Side-chain swaps in a minibinder against a bacterial response regulator

The target is a bacterial response regulator, or possibly one domain of it: MAISVLLVDDEENFVETLAKRLTLRRFDIITATRADQAFAALNENPIDVVLLDVRMPDLDGIEATRTIKNAHPLVEVILLTGHASIETSLEGMEMGAFDYLLKPVNIDELVYKIEDAHRKKELQEEKIRRLAEKTDDAGGEE

The starting minibinder is: MKKLTELDAFYIYSAFVSSARRIMYAIANEYNPDFINSEAGKRLHEAFLSALRAMYDLLKSILKNQ

Predicted complex (target, then binder):
Amino acid sequence: MAISVLLVDDEENFVETLAKRLTLRRFDIITATRADQAFAALNENPIDVVLLDVRMPDLDGIEATRTIKNAHPLVEVILLTGHASIETSLEGMEMGAFDYLLKPVNIDELVYKIEDAHRKKELQEEKIRRLAEKTDDAGGEE
Amino acid sequence: MKKLTELDAFYIYSAFVSSARRIMYAIANEYNPDFINSEAGKRLHEAFLSALRAMYDLLKSILKNQ
């Protein structure tokens, strides 16, 4: 099935262009240009991967990564940064980001990272499924 | 001789992050699907985060002292 991606960035032209290119790569794209739109989309849709701008006027992407991972532990976050800063990169990884990319985004590199992030989510979902089966089996033994 | 730019450091750091993650997922996909969530996988992840700090310190030192 198609990987569901939420793209969060306040630059409307960037969002529109990138969403079109990702749609051509067969991802299901939801876009948000504000924080409230992004969190609503996460609550209302099955999102696999969030592409998150590090700096938006009303949202610090590093802090938002922590918020997203706490509320939606299986969702993976890839940070998009306009500044080549290893400090920001380290901070993002420490908050639980899966990976990051420098803007302007290389589409092939982004697609590869989205697919890797989705693979991590699939492994976690498989573990949860097996644990649920083990609990059901143990509960039926009495 | 050759100076490290901030952009060079960013891509070196990115390659380090990506390579370690690819290796872990190759193990999980091909040999042991439970590896990432195993005790050994958790220890590797913690070691990875520590290595990210060490690599940060190294690259910052080079940027500062060249």

All structures and outcomes here are computed predictions, and none is a measurement.

The first variant applies F10I/R22G to the starting design, our initial baseline. On the binder's first helix, F10 nestles against target T81, A84, Y100 and L102, while R22 leans on and hydrogen-bonds to target Y112. In this variant, predicted recognition of the target is far poorer. No reliable bound arrangement emerges. Isoleucine may cover too little of the surface under the ring, but either swap could be responsible.

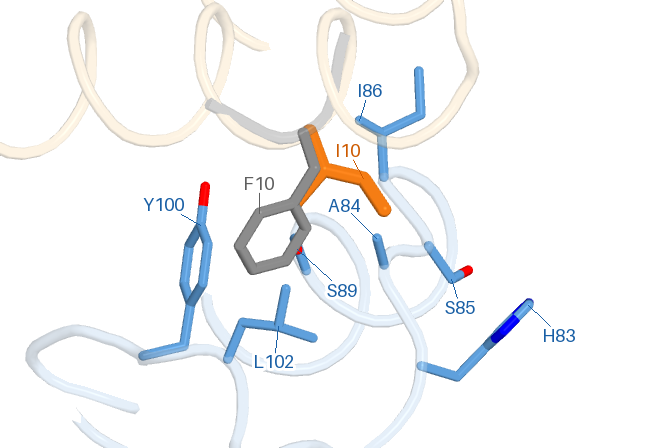
F10I, overlaid on the baseline pose near target A84, Y100 and L102, with the old side chain gray, the new one orange and target residues blue. Each close-up shows one of several predicted models, with close polar atoms joined by dashes; only those that persist from model to model count as bonds in the text.

R21F changes a first-helix arginine that lies against target F98 and hydrogen-bonds to its backbone, close to the like charge of target K120. Think of R21F as a large downgrade to predicted binding. The binder can no longer be placed with confidence. Phenylalanine removes the possible repulsion, but its side chain cannot donate a hydrogen bond, which probably matters more.

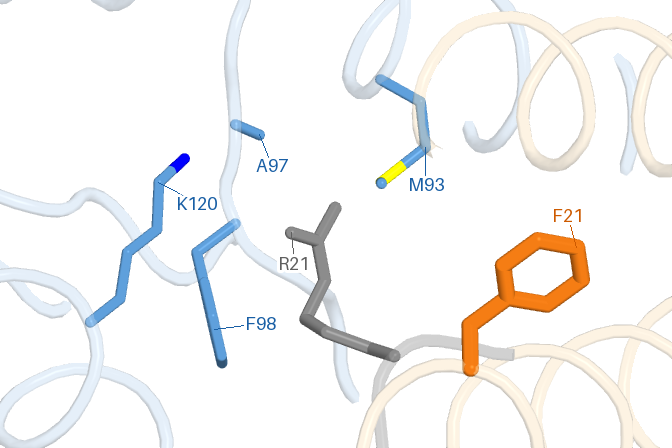
R21F, overlaid on the baseline pose near target M93, A97, F98 and K120.

V17W replaces a first-helix valine that rests on target M93 and Y100. Introduced into the baseline, it produces a large loss in predicted binding. The modelled complex is too uncertain to read contacts from. A likely explanation is that valine fits a snug hydrophobic space where tryptophan's double ring does not.

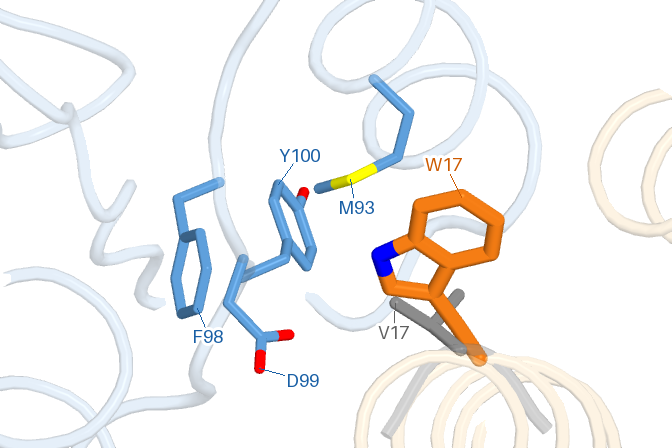
V17W with target M93, F98, D99 and Y100.

E6Q/Y13H alters two first-helix residues: E6 grazes target A84, and Y13 lies across target I86, S89 and L90. Carrying these swaps, the binder forms a predicted interaction that roughly matches that of the baseline, which stays in place. Q6 still only brushes A84, while H13 keeps I86 and L90 and hydrogen-bonds to target Y100. The new bond may compensate for the smaller ring.

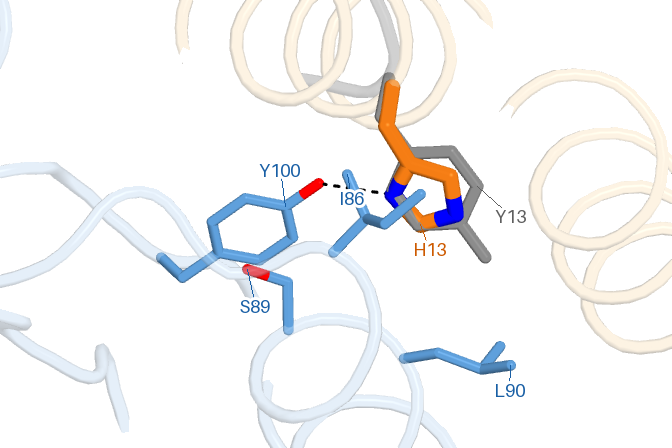
Y13H with target I86, S89, L90 and Y100.

Y13W replaces the same tyrosine, over target I86, S89 and L90, with a larger aromatic. The prediction for Y13W on the target is a probable impairment. There is no dependable pose to inspect. Since histidine is tolerated here, the trouble may be tryptophan's bulk rather than the missing hydroxyl.

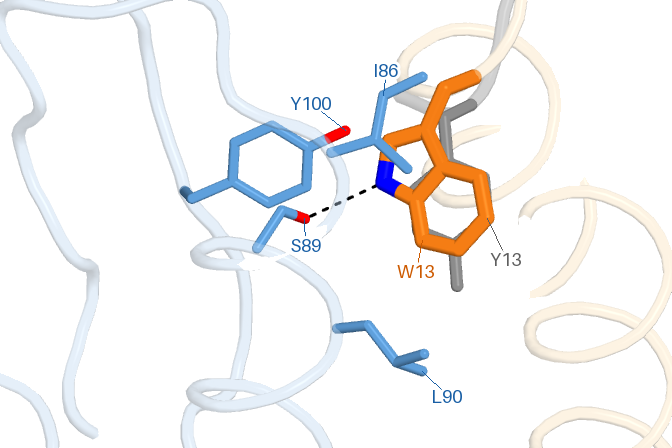
Y13W with target I86, S89, L90 and Y100.

R21A/R53S exchanges two binder arginines. R21 holds target F98, while R53, on the second helix, lies along target L90 and forms a salt bridge with target E94. When the pair is introduced into the baseline, predicted binding declines sharply. No convincing complex remains. Short side chains presumably cannot reach these partners, though the cost cannot be divided between the swaps.

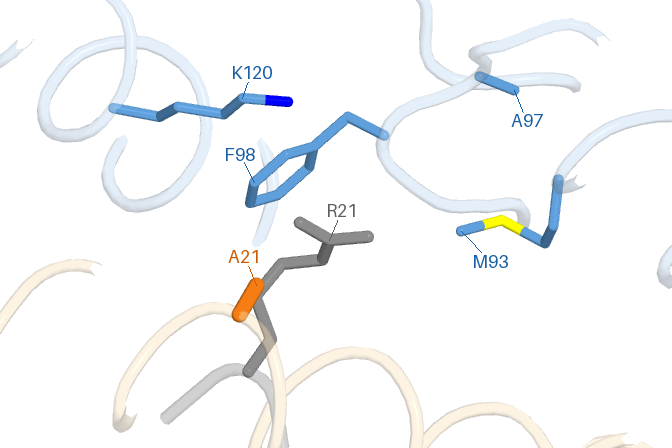
R21A with target M93, A97, F98 and K120.

L49F/R53V falls on the second helix, where L49 skims target M93 and R53 engages target L90 and E94. In this variant, predicted recognition of the target is much poorer. The binder's placement is uncertain. Valine cannot form the salt bridge, and phenylalanine may crowd M93. Both variants lacking R53 fare badly, which suggests that it matters, but neither changes it alone.

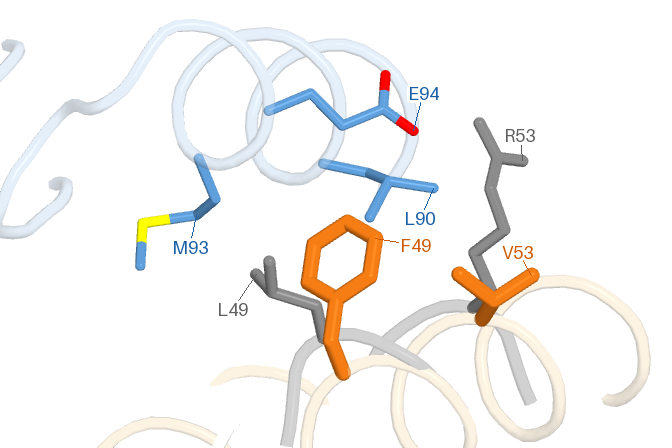
L49F/R53V with target L90, M93 and E94.

N32D/K60Y changes N32, a residue in the binder's loop with no lasting target contact, and K60, which touches target I86 from the second helix. Think of this pair as an upgrade to predicted binding, and as the new baseline. D32 finds no regular partner either, Y60 only brushes I86, and binder N29 eases away from target R119. These contacts do not explain the gain.

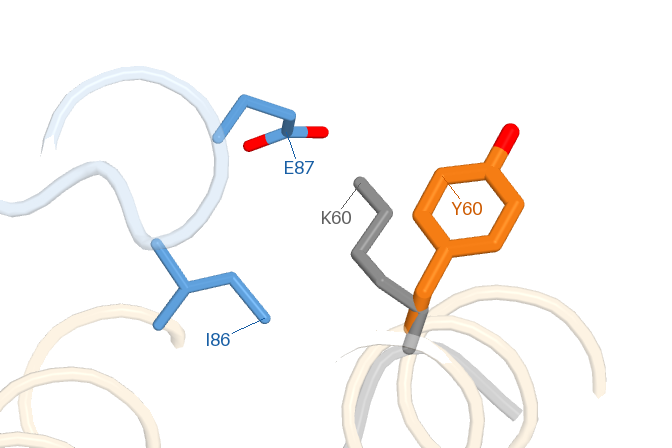
K60Y with target I86 and E87.

F10N replaces the binder ring seated among target T81, A84, Y100 and L102. Introduced into the baseline, it produces a steep loss in predicted binding. No trustworthy pose is found. With this swap made alone, the loss belongs to position 10: a small polar amide is probably a poor substitute for a broad ring on this largely nonpolar patch.

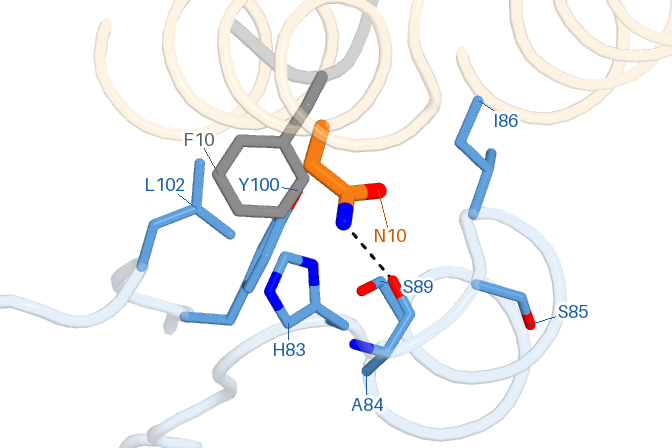
F10N with target residues including A84, S85, Y100 and L102.

P33A/F48M changes the loop proline that now rests on target R130 and a second-helix phenylalanine that meets target M93. Carrying both swaps, the binder forms an interaction predicted to be weaker than that of the baseline. Neither new residue keeps a consistent hold on the target, and binder S18 loses its hydrogen bond to target K113. Reduced packing at either site could account for the decline.

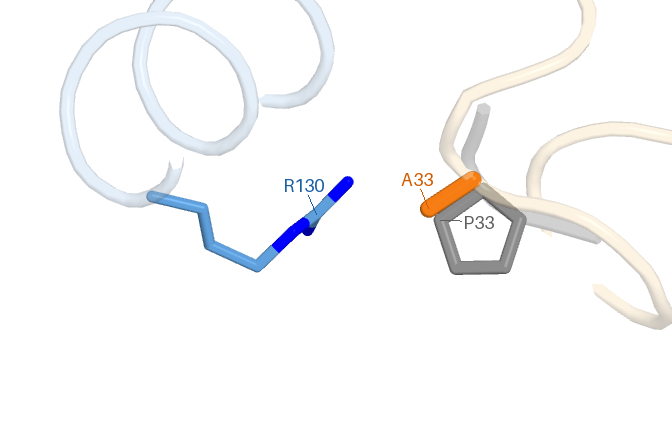
P33A with target R130.

N29E/F48M again replaces the phenylalanine on target M93, along with first-helix N29, which lightly touches target R119 and L123. The computed verdict on this pair is a probable impairment. E29 settles against R119 in a salt bridge, but M48 loses M93, and binder N37 parts from target K127. F48M is common to two weaker variants, making it the natural suspect, although it is not isolated.

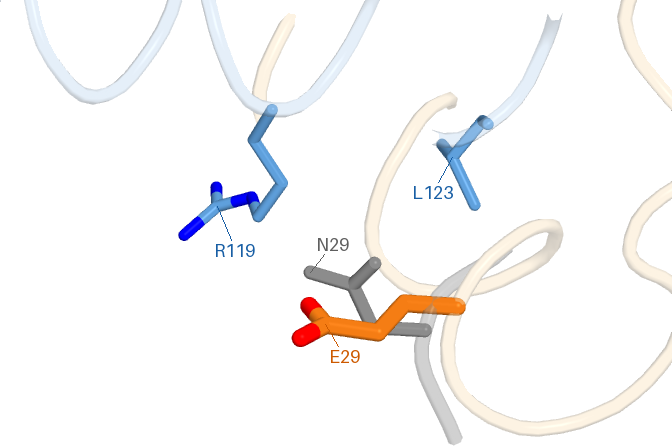
N29E with target R119 and L123.

P33I puts isoleucine in place of the loop proline beside target R130. When it is introduced, predicted binding improves greatly, and this variant becomes the baseline. I33 makes a backbone hydrogen bond to target K127. Binder D32 takes over from D34 in the salt bridge to R130, D34 replaces binder N37 in bonding to target Q124, and binder R21 pairs with target D116, though the S18 bond to target K113 goes. Proline restricts the backbone and lacks an amide hydrogen, so removing it may let the loop resettle. Alanine would offer that freedom too, so either isoleucine's shape also matters or F48M masks a benefit of P33A.

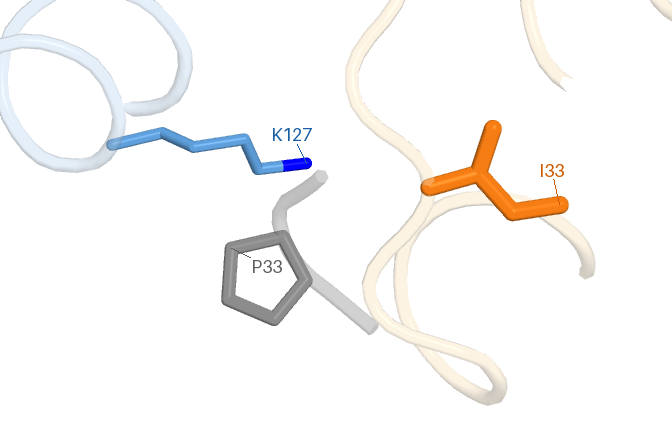
P33I with target K127, the previous binder overlaid on the new pose.

V17D/I36R introduces charges at binder V17, which sits on target M93 and Y100, and at loop residue I36, which contacts target Q124. In this variant, predicted recognition of the target is far poorer. The complex has no well-defined arrangement. Burying aspartate against nonpolar side chains, near the acidic target D99, is plausibly costly, but the arginine may contribute as well.

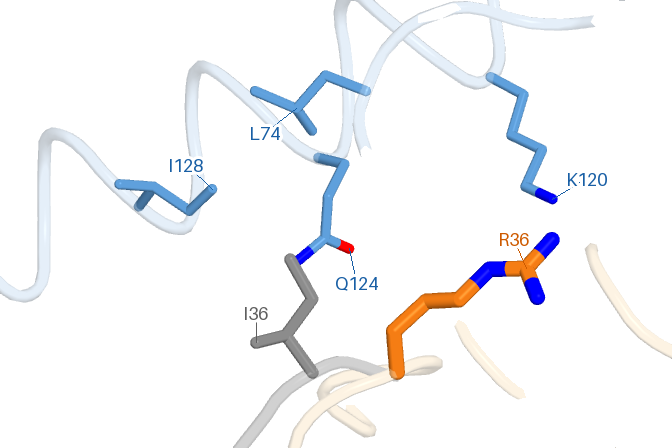
I36R, overlaid on the baseline pose near target L74, K120, Q124 and I128.

Y56K replaces a second-helix tyrosine that covers target I86, E87 and L90. Think of it as a neutral swap for predicted binding, leaving the baseline unchanged. K56 keeps I86 and L90 and forms a salt bridge with E87. Among other shifts, binder F10 trades target T81 for S85, and binder Y13 loses target S89 and L90. The gains and losses seem to cancel.

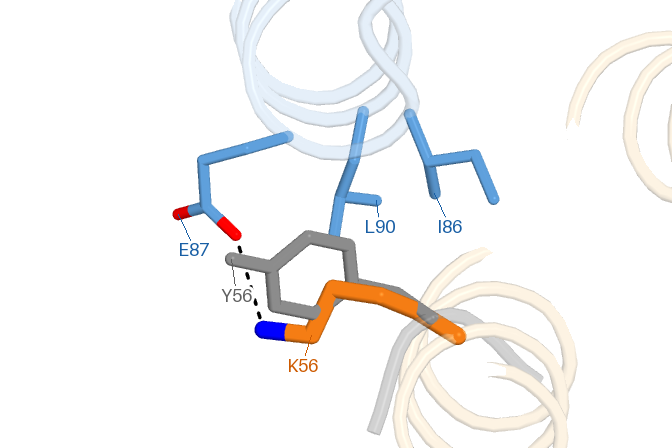
Y56K with target I86, E87 and L90.

Y13M/V17R changes the binder's tyrosine on target I86, S89 and L90 and its valine on target M93 and Y100. Introduced into the baseline, the pair produces a loss in predicted binding. R17 keeps M93, forms a salt bridge with target D99 and hydrogen-bonds to the Y100 backbone. However, M13 makes only glancing contact, and binder S14 loses both its packing and its backbone hydrogen bond with Y100. The new polar links apparently do not repay the looser fit, and either swap could be at fault.

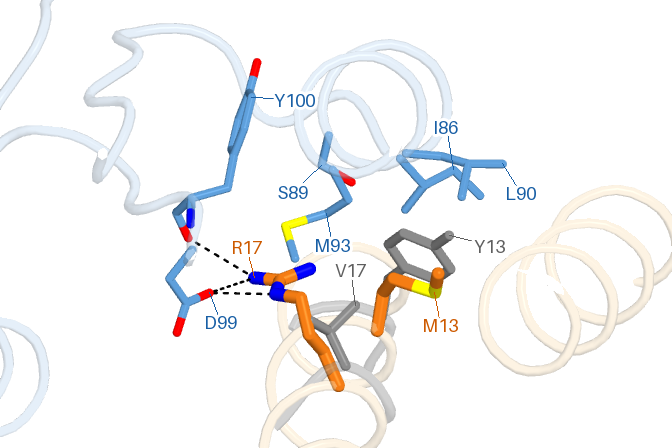
Y13M/V17R with target I86, S89, L90, M93, D99 and Y100.

Y25E/Y56K exchanges two binder tyrosines: first-helix Y25 lies against target F98 and K120, and Y56 against target I86, E87 and L90. Carrying both swaps, the binder forms an interaction predicted to be stronger than that of the baseline, and both are kept. E25 rests on K120, K56 again pairs with E87 while touching I86 and L90, and binder S18 gains hydrogen bonds to target D99 and K113. Since Y56K alone is neutral on the same baseline, Y25E appears to make the difference, by itself or together with K56. Its negative charge may suit the neighbourhood of K120, although no salt bridge is modelled there.

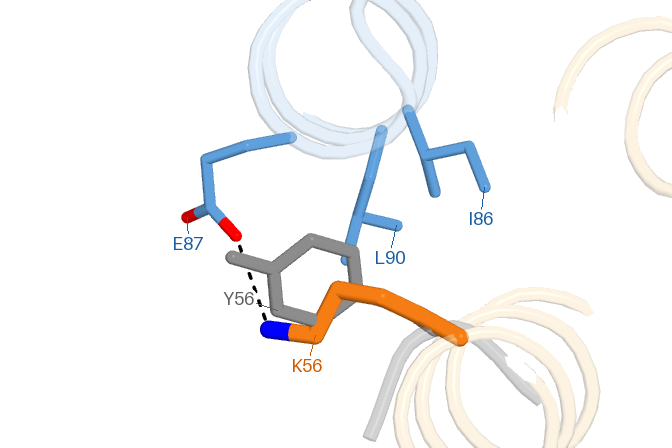
The Y56K swap of Y25E/Y56K with target I86, E87 and L90.

The best design overall carries Y25E/N32D/P33I/Y56K/K60Y. Its interface is modelled with confidence, and it is predicted to bind far better than the start. Its sequence is: MKKLTELDAFYIYSAFVSSARRIMEAIANEYDIDFINSEAGKRLHEAFLSALRAMKDLLYSILKNQ

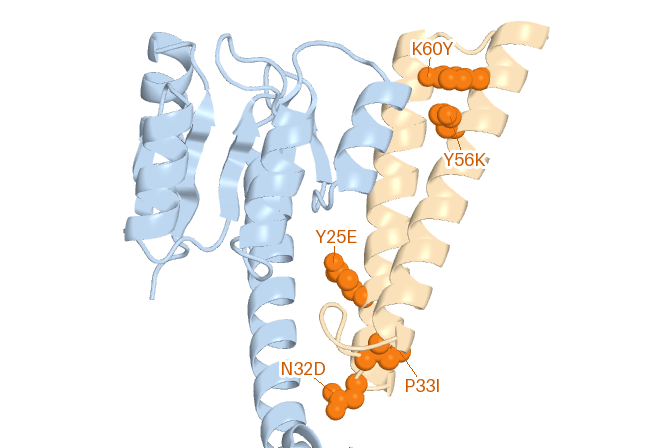
The whole final complex, with the target pale blue, the binder pale orange and side chains that differ from the start as orange spheres.

On the binder's first helix, the predictions favor phenylalanine at 10 against target A84, Y100 and L102, a compact hydrophobic residue at 17 against target M93 and Y100, and arginine at 21 to reach the backbone of target F98. They disfavor a small polar residue at 10, phenylalanine at 21, and bulk or probably charge at 17. Position 13 accepts tyrosine or histidine better than tryptophan. Binder S14 and S18 supply hydrogen bonds in the model but are not tested by swaps.

In and near the binder's loop, the predictions favor glutamate at 25 beside target K120 and isoleucine at 33, whose backbone meets target K127, with binder D32 pairing with target R130. On the second helix, they more tentatively favor keeping F48 on target M93 and R53 on target E94, while position 56 can present either tyrosine or lysine to target E87. Overall, the preferred designs preserve close nonpolar packing and arrange complementary charges around it, and an added salt bridge is no guarantee of better predicted binding when packing is lost elsewhere.